# Side-chain changes in a minibinder against a NodB homology domain-containing protein

Target, a NodB homology domain-containing protein from Thermomonosporaceae: MVRTTKYAIIGVGVLLAAGCSHAERHARTAGQHATLGRKAQATPSPAPPPARKIDCDRVKCVALTFDDGPGPYTARLLDTLKKDGVRATFFMLGENVGAHRDVVRRMALEGQEVANHSWSHPDLTTLSTAEVRSQIQRTQKVIKDASGMAPTLVRPPYGSTNKRVGHAVGMPLILWSVDTLDWRYRNVTRDTRVGIKDPEAGGIVLFHDIHKPSVDSIPKVVEGLKKRGFTFVTVSELFGGERLTGGQTYTERVTKPAQVNANPPPSGSPAGSPAGPTPGSTAPGSTAPASPAPTSPGPVSPGPVGPSPASSAG

Starting binder, 65 residues: MKLFSELSKEEKKEKVKEMDKFLDDFMKEFKKKHGKEPQNPKGPMHRAFVKKFGKDYWDAYHFDV

Here is the predicted structure of the unmutated complex.
Amino acid sequence: MVRTTKYAIIGVGVLLAAGCSHAERHARTAGQHATLGRKAQATPSPAPPPARKIDCDRVKCVALTFDDGPGPYTARLLDTLKKDGVRATFFMLGENVGAHRDVVRRMALEGQEVANHSWSHPDLTTLSTAEVRSQIQRTQKVIKDASGMAPTLVRPPYGSTNKRVGHAVGMPLILWSVDTLDWRYRNVTRDTRVGIKDPEAGGIVLFHDIHKPSVDSIPKVVEGLKKRGFTFVTVSELFGGERLTGGQTYTERVTKPAQVNANPPPSGSPAGSPAGPTPGSTAPGSTAPASPAPTSPGPVSPGPVGPSPASSAG
Amino acid sequence: MKLFSELSKEEKKEKVKEMDKFLDDFMKEFKKKHGKEPQNPKGPMHRAFVKKFGKDYWDAYHFDV
Repeated sequence: MVRTTKYAIIGVGVLLAAGCSHAERHARTAGQHATLGRKAQATPSPAPPPARKIDCDRVKCVALTFDDGPGPYTARLLDTLKKDGVRATFFMLGENVGAHRDVVRRMALEGQEVANHSWSHPDLTTLSTAEVRSQIQRTQKVIKDASGMAPTLVRPPYGSTNKRVGHAVGMPLILWSVDTLDWRYRNVTRDTRVGIKDPEAGGIVLFHDIHKPSVDSIPKVVEGLKKRGFTFVTVSELFGGERLTGGQTYTERVTKPAQVNANPPPSGSPAGSPAGPTPGSTAPGSTAPASPAPTSPGPVSPGPVGPSPASSAG
Repeated sequence: MKLFSELSKEEKKEKVKEMDKFLDDFMKEFKKKHGKEPQNPKGPMHRAFVKKFGKDYWDAYHFDV
């Protein structure tokens, strides 16, 4: 069964502006222009919290990441993350956003990173350059419209990419260093064990929040990783202070917890795949997704590059 | 060839076992072939699965099963 049979939920229903009760009417021409000249003095809309400045070379950082959502379990995942004071990153399918706009807005307001996983989960390497751009840009639009934040990071479906795809995407491509295989085995105990034991400092952990066992594992994964001394960050926070190059792949942050180094080495081309330009070329221009409140930019090594994460997984 | 949604309940159960075995076999062979240099198996796995079962079966297995 293809999951594309979904309701078209028009995200804007009838809005009742109950907060307009303090607006005062002014006279109207034509006998009486008693028009409320404005919407009521609403309290300022909530805004996403600012990006944090976390020195992942000093503390053990881990980025939990969730592909393919939003879905039926994503709101409960957000409840868990909020309760535990944890930030994570959501690589969302554009086609799923429309039915869950409130959840996607909630992600941004609660400090989660919204990120792009294409529109419909194709292998991007099989598409024309124009089709790749369409997959990414349609998804950029719906995520920005729902959350108020344009993603700055892409995870290609299946981790499949090449030089042409990376260039067409134009944003950093985020893979993983830990693959739970949660989508394959659908087992809370296994997802919990892998999620606790396999991460190392600077790790990026792949889950899929469209699966209930994945979401159900997270309370214990968070507890276990806290016991191991990890700080939970968004992917953008994980790479804070590093310049990520558009079109390049990143599987982890290489961290040096015993060393303070203001000048990270330039990274080389990824081994084993057709690499884009090295991050060490001096072309600034990647838009970092972190909103660095410009405060503690630790220069850091670029993450390992290439399409080869440390563990394999679907 | 039938779409996955057109299979009977019994046929779906048997097909899922077949797809499970295919994926297990793929992962064992992939690790044997690439065990010293970590590589992402998801792209090759998806392509091999689709070649054997078709895209409809992949979508059902990955997103719905």

The modelled site consists largely of target loops, which carry D68, H121, D123, Y158, W176, D179, R186 and I210. A target helix adds W183 and R184, and a strand adds H208. The binder meets this surface with three helices and its C-terminal residue. All structures and binding effects described here are computed, and none is measured. Each mutant is made from the best design so far, called the baseline, and is compared with it.

## 1. P to S at position 41

Predicted affinity (P to S at position 41): no appreciable departure from the baseline. Binder P41, in helix 2, has no stable contact with the target, and serine only grazes target Y158 and G159. As the pose shifts, binder Q39 gains a backbone hydrogen bond to target W176, while binder N40 loses its bond to the backbone of target Y158. These effects may cancel, and the starting design remains the baseline.

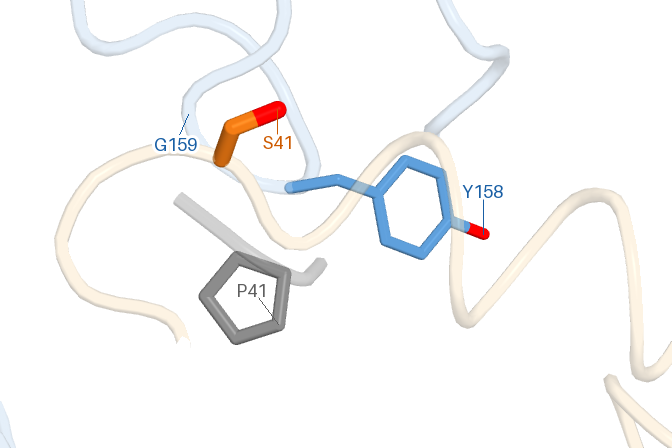
P to S at position 41 near target Y158 and G159, with the old binder laid onto the new pose, the old side chain gray, the new one orange and target residues blue. Dashes in these pictures mark polar contacts in a single prediction; the text counts only contacts that most of the models share.

## 2. H to R at position 46

Relative to the baseline, H to R at position 46 gives a poorer predicted binder. Binder H46, in helix 2, lies against target Y158 and hydrogen-bonds to it. The mutant cannot be placed reliably, so its contacts are unknown, but a compact ring may suit the tyrosine better than a long, flexible cation does. H46 is retained.

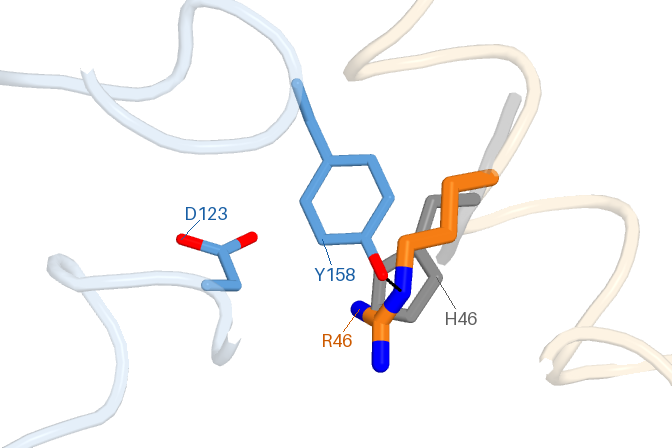
H to R at position 46, with target D123 and Y158.

## 3. H to Y at position 62

Here H to Y at position 62 raises predicted binding. Binder H62, in helix 3, hydrogen-bonds to target D68 and rests on target W183. Tyrosine keeps both interactions and adds a hydrogen bond to target H208, packing against target H121 and a backbone hydrogen bond to target H211. In the adjusted pose, binder K42 also meets target W183. The longer phenol side chain probably reaches polar partners that histidine cannot, while offering more aromatic surface. This mutant becomes the baseline.

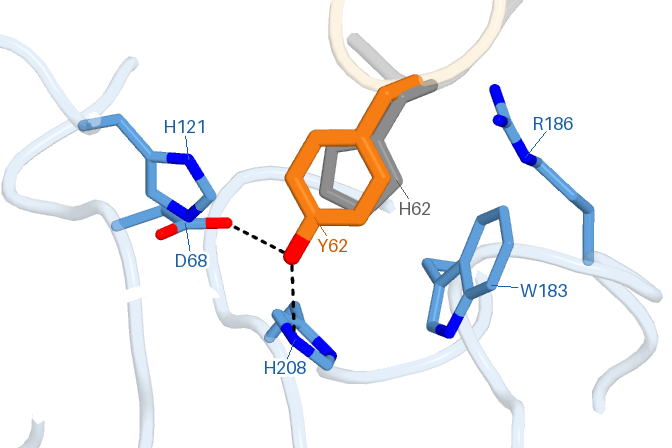
H to Y at position 62, with target D68, H121, W183 and H208.

## 4. F to I at position 63

Due to the change of F to I at position 63, the modelled interaction is severely undermined. Binder F63, in helix 3, sits against target D68, H121 and I210, whereas the mutant has no dependable pose. Isoleucine is also hydrophobic, which suggests that the reach and flat shape of the phenyl ring matter. F63 stays.

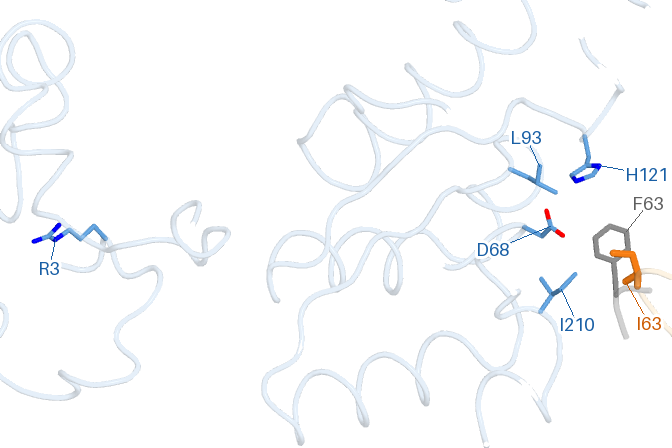
F to I at position 63, with target D68, L93, H121 and I210.

## 5. K to Y at position 55

Predicted affinity (K to Y at position 55): a decline from the baseline. Neither side chain at this helix 3 position engages the target steadily, so direct contacts do not explain the result. The pose moves, and binder K42 exchanges its contacts with target W183 and H208 for a salt bridge to target D179, while binder M45 leaves target W183. New hydrogen bonds from binder R47 to target S160 and from binder D56 to target Y158 apparently do not compensate. K55 is kept.

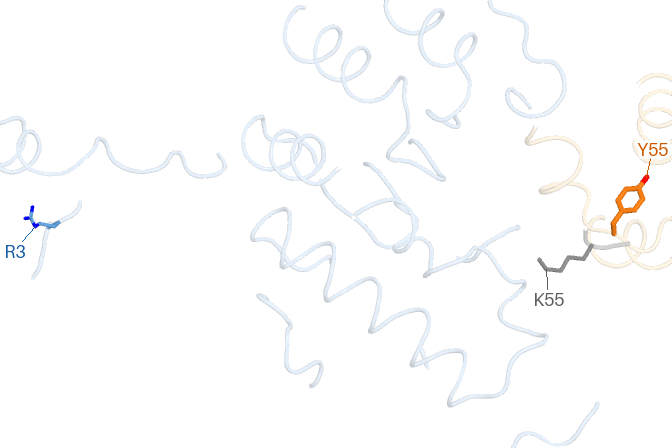
K to Y at position 55, with target R3.

## 6. D to S at position 59 and Y to A at position 62

Compared with the baseline, D to S at position 59 with Y to A at position 62 makes a far poorer predicted binder. The mutant's placement is uncertain. Within helix 3, binder D59 has no lasting target contact, whereas Y62 engages target D68, H121, W183, H208 and H211. Removal of the tyrosine ring is thus the likelier cause, although the changes are not tested separately. Neither is adopted.

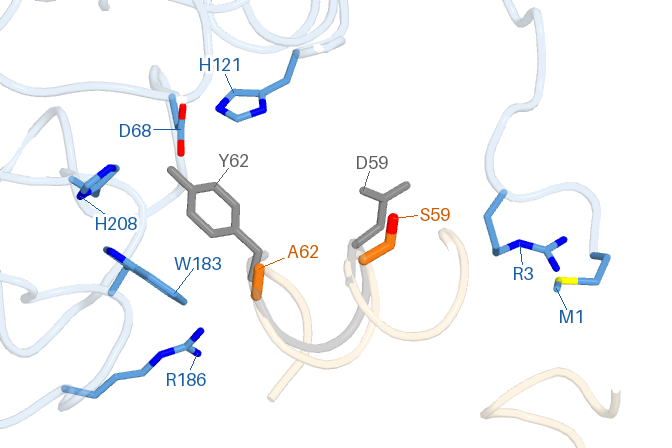
Y to A at position 62 and D to S at position 59, with target D68, H121, W183 and H208.

## 7. K to D at position 42

Here K to D at position 42 is predicted to strengthen binding. Binder K42, in helix 2, lies along target Y158 and W183 and hydrogen-bonds to target H208. In a shifted pose, aspartate keeps only the Y158 contact and brings its negative charge close to that of target D179. Such a trade would ordinarily look unfavorable, and the contacts do not account for the gain. D42 joins Y62 in the baseline.

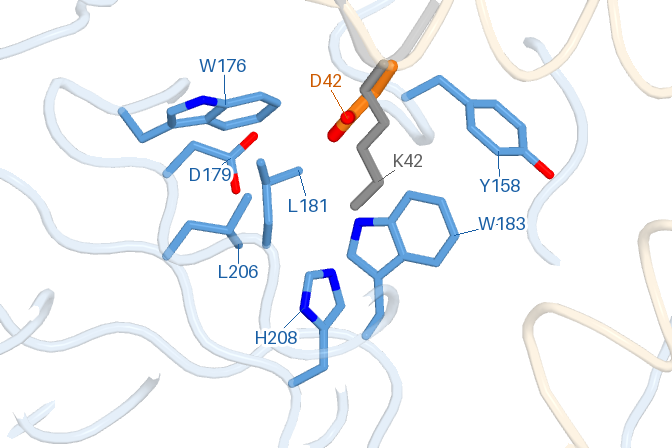
K to D at position 42, with target Y158, D179, W183 and H208.

## 8. F to Y at position 63

With F to Y at position 63, the computed interaction is greatly weakened. In the current baseline, binder F63 contacts target R3, H121 and I210, of which tyrosine retains only I210. Binder Y62 also parts from target H121, and a hydrogen bond to the backbone of target Y158 now comes from binder G43 instead of N40. The added hydroxyl may be hard to accommodate, displacing the ring and its neighbor. The change is discarded.

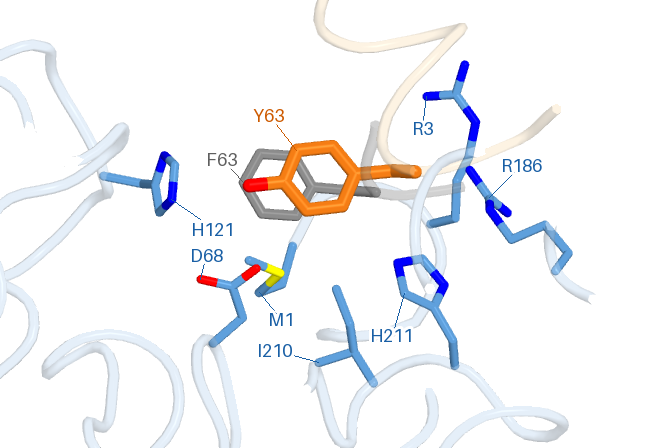
F to Y at position 63, with target R3, D68, H121 and I210.

## 9. N to E at position 40 and P to L at position 41

Predicted affinity (N to E at position 40, P to L at position 41): an improvement over the baseline. Neither new helix 2 residue holds a steady target contact, and the hydrogen bond from binder N40 to the backbone of target Y158 disappears. In the new pose, however, binder D20, M27 and Q39 settle against target R184, L181 and L175, respectively, while binder F63 leaves target R3. The benefit may therefore be indirect and cannot be assigned to either change alone. Both are carried forward.

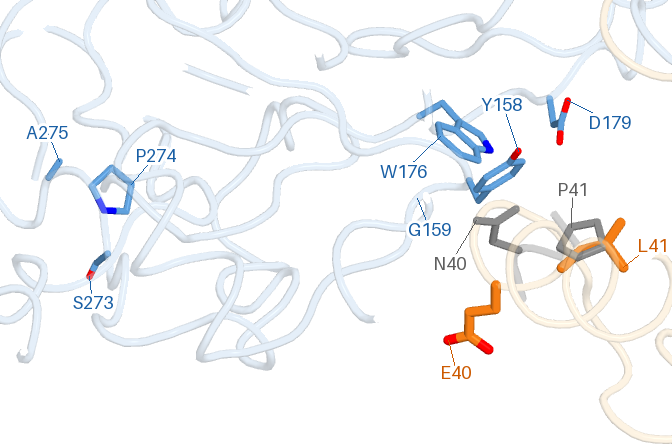
N to E at position 40 and P to L at position 41, with target Y158, G159, W176 and D179.

## 10. M to F at position 27, D to M at position 42 and V to W at position 65

Relative to the baseline, M to F at position 27, D to M at position 42 and V to W at position 65 yield a weaker predicted binder. Binder residue 27, in helix 1, moves from target L181 and R184 to W183. Binder M42 removes the like-charge pairing with target D179 and contacts target Y158 and W183. At the binder's C terminus, W65 merely brushes target R186, with which V65 forms a backbone hydrogen bond, and binder Q39 loses contact with target T251. The added hydrophobic bulk may disturb more than it contributes, but no single change is isolated. None is kept.

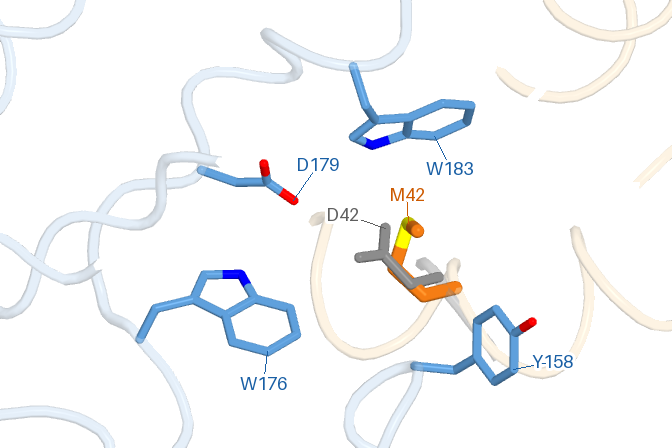
D to M at position 42, with target Y158, W176, D179 and W183.

## 11. E to F at position 37 and R to K at position 47

Here E to F at position 37 with R to K at position 47 lowers expected binding. Binder residue 37, in a loop, has no stable target contact in either form. Binder R47, in helix 2, forms a salt bridge with target D123 that lysine does not reproduce despite its equal charge. The longer reach and broader hydrogen-bonding group of arginine may be needed, although position 37 could also contribute. The baseline stands.

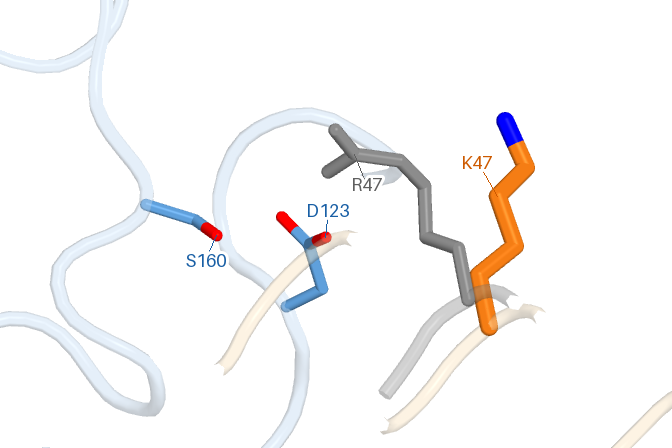
R to K at position 47, with target D123 and S160.

## 12. D to E at position 42, Y to W at position 62 and D to E at position 64

Due to D to E at position 42, Y to W at position 62 and D to E at position 64, the predicted interaction is undermined. Binder E42 stays by target Y158 and D179, adding contact with target W176 and a hydrogen bond to target W183. Binder W62 keeps target W183 and hydrogen-bonds to target D68, but it leaves target H121 and lies against target H208 without the tyrosine's hydrogen bond. Binder E64 gives up a marginal contact with target R186. A poorer fit at position 62 is plausible but unproven in this combination. All three changes are dropped.

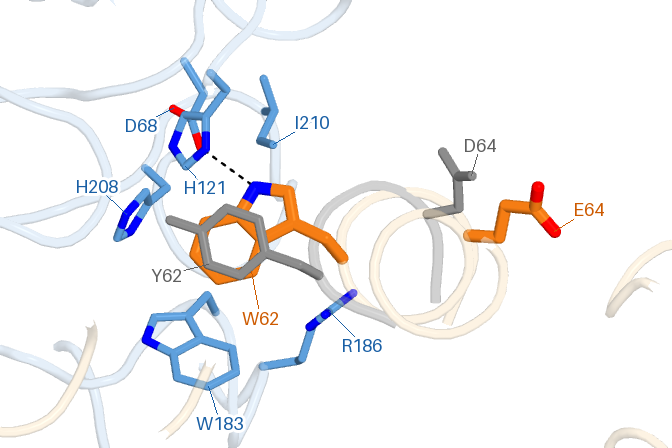
Y to W at position 62 and D to E at position 64, with target D68, H121, W183, R186 and H208.

## 13. F to K at position 63

Predicted affinity (F to K at position 63): a steep decline from the baseline. Binder K63 forms a salt bridge with target E95 but abandons the packing of F63 against target H121 and I210. The ion pair appears to be a poor substitute for a closely fitted nonpolar ring, in keeping with the isoleucine and tyrosine mutants. F63 is again retained.

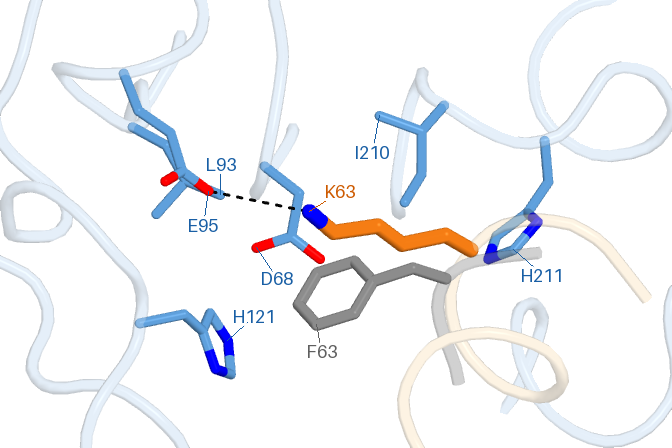
F to K at position 63, with target E95, H121 and I210.

## 14. D to N at position 20 and D to S at position 24

Against the baseline, D to N at position 20 with D to S at position 24 is modelled as a poorer binder. Both aspartates, a turn apart on binder helix 1, form salt bridges with target R184. Their neutral replacements offer only hydrogen bonds, a backbone one in the case of N20. Binder L23 and Q39 also separate from target W183 and L175, respectively, and binder M27 slides from target L181 to Y185. Negative charge here probably helps anchor the helix, and both aspartates remain.

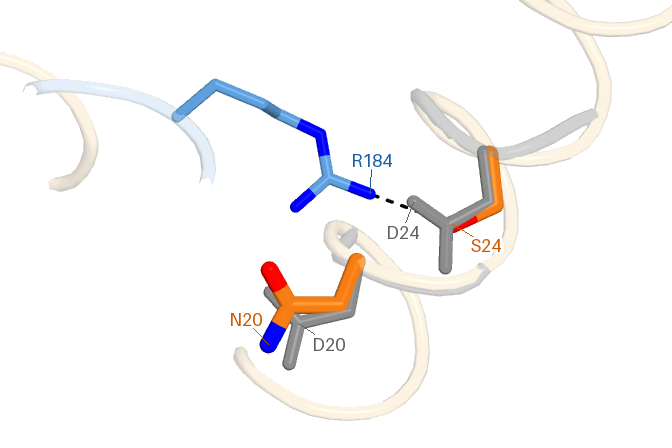
D to S at position 24 and D to N at position 20 beside target R184, with the old binder laid onto the new pose.

## 15. L to F at position 23 and H to R at position 46

Here L to F at position 23 with H to R at position 46 sharply lowers predicted binding. Binder F23, in helix 1, touches target W183 and R184 just as leucine does. Binder R46 still lies against target Y158 but trades the hydrogen bond to it for a salt bridge with target D123. Binder D20, M27 and Q39 lose the packing gained in mutant 9. Because R46 alone is unfavorable in mutant 2, it probably contributes, though F23 may add to the loss. Neither change is kept.

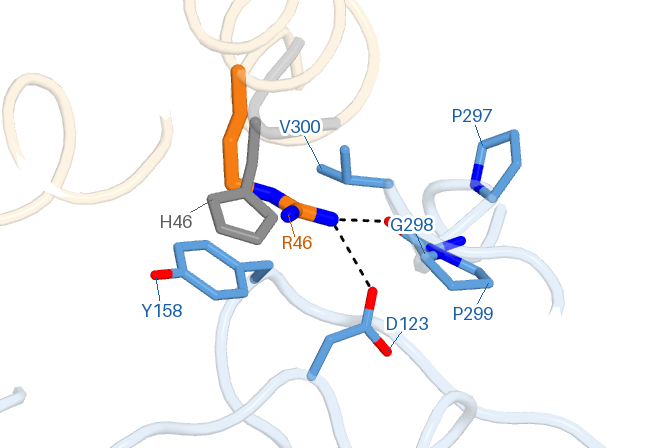
H to R at position 46, with target D123 and Y158.

## 16. E to F at position 37, Q to Y at position 39 and V to L at position 65

Through E to F at position 37, Q to Y at position 39 and V to L at position 65, the computed interaction is reinforced. The pose shifts, yet these positions keep the same partners. Binder F37 has no steady contact, Y39 in helix 2 rests on target L175, W176 and T251, and L65 preserves the backbone hydrogen bond to target R186. An aromatic ring may cover the largely nonpolar patch better than glutamine does, but the contacts do not establish which change helps. All three enter the baseline.

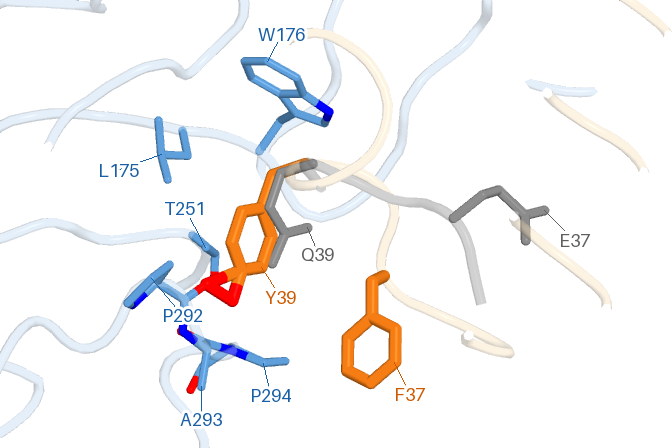
Q to Y at position 39 and E to F at position 37, with target L175, W176 and T251.

## 17. D to E at position 20, M to R at position 45 and R to A at position 47

Predicted affinity (D to E at position 20, M to R at position 45, R to A at position 47): a large decline from the baseline. No trustworthy pose emerges, so only the old contacts guide interpretation. Alanine cannot replace the salt bridge from binder R47 to target D123, arginine introduces charge where binder M45 meets target W183, and glutamate lengthens a partner of target R184. Any of these could contribute, and none is adopted.

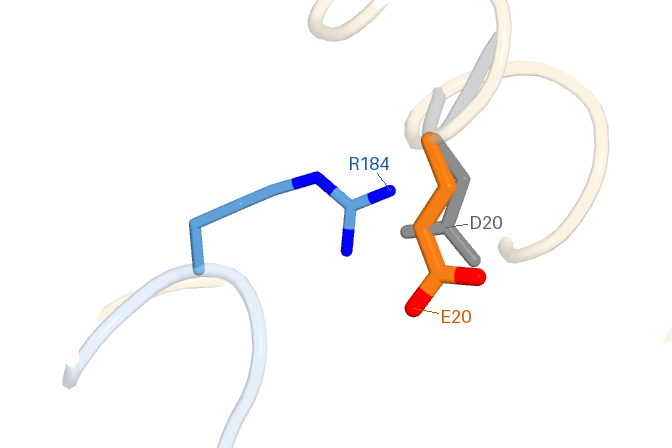
D to E at position 20 beside target R184, with the mutant laid onto the earlier design's pose.

## The resulting design and what the predictions favor

Mutant 16 is the best design overall and is predicted to bind far better than the start. It carries F37, Y39, E40, L41, D42, Y62 and L65, and its interface is modelled with confidence.

Final binder: MKLFSELSKEEKKEKVKEMDKFLDDFMKEFKKKHGKFPYELDGPMHRAFVKKFGKDYWDAYYFDL

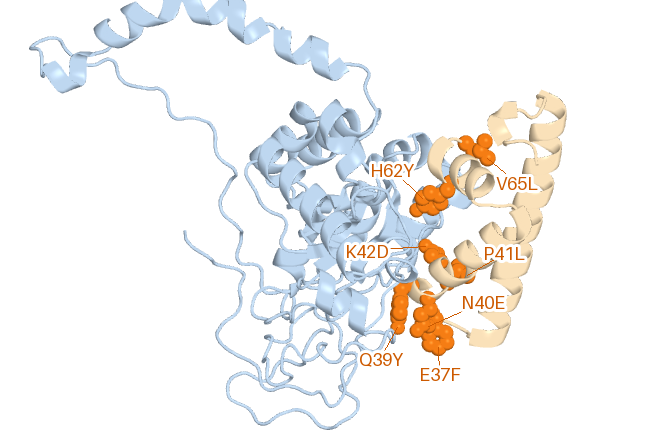
The whole final complex, with the target pale blue, the binder pale orange and side chains that differ from the start shown as orange spheres.

The predictions most clearly favor two particular aromatic residues on binder helix 3. Tyrosine at position 62 packs against target H121 and W183 while hydrogen-bonding to target D68 and H208, and phenylalanine at position 63 fits against target H121 and I210. Binder W58 and Y61 extend this aromatic face over target Y158, W183 and R184, although neither is varied.

Elsewhere, the favored design pairs binder aspartates 20 and 24 with target R184, arginine 47 with target D123, and histidine 46 with target Y158. Nonpolar binder L23, M27 and M45 cover the region of target L181 and W183, and binder Y39 covers target L175 and W176. Of these, only position 46 is tested alone. Aspartate is preferred to lysine at position 42, and E40 with L41 is preferred to the original pair, for reasons their own contacts leave open.

The predictions argue against isoleucine, tyrosine or lysine at position 63, arginine at position 46 and tyrosine at position 55. They also disfavor combinations that replace binder Y62 or remove the salt bridges to target R184 and D123. In these models, a new salt bridge does not make up for displacing a ring that already fits.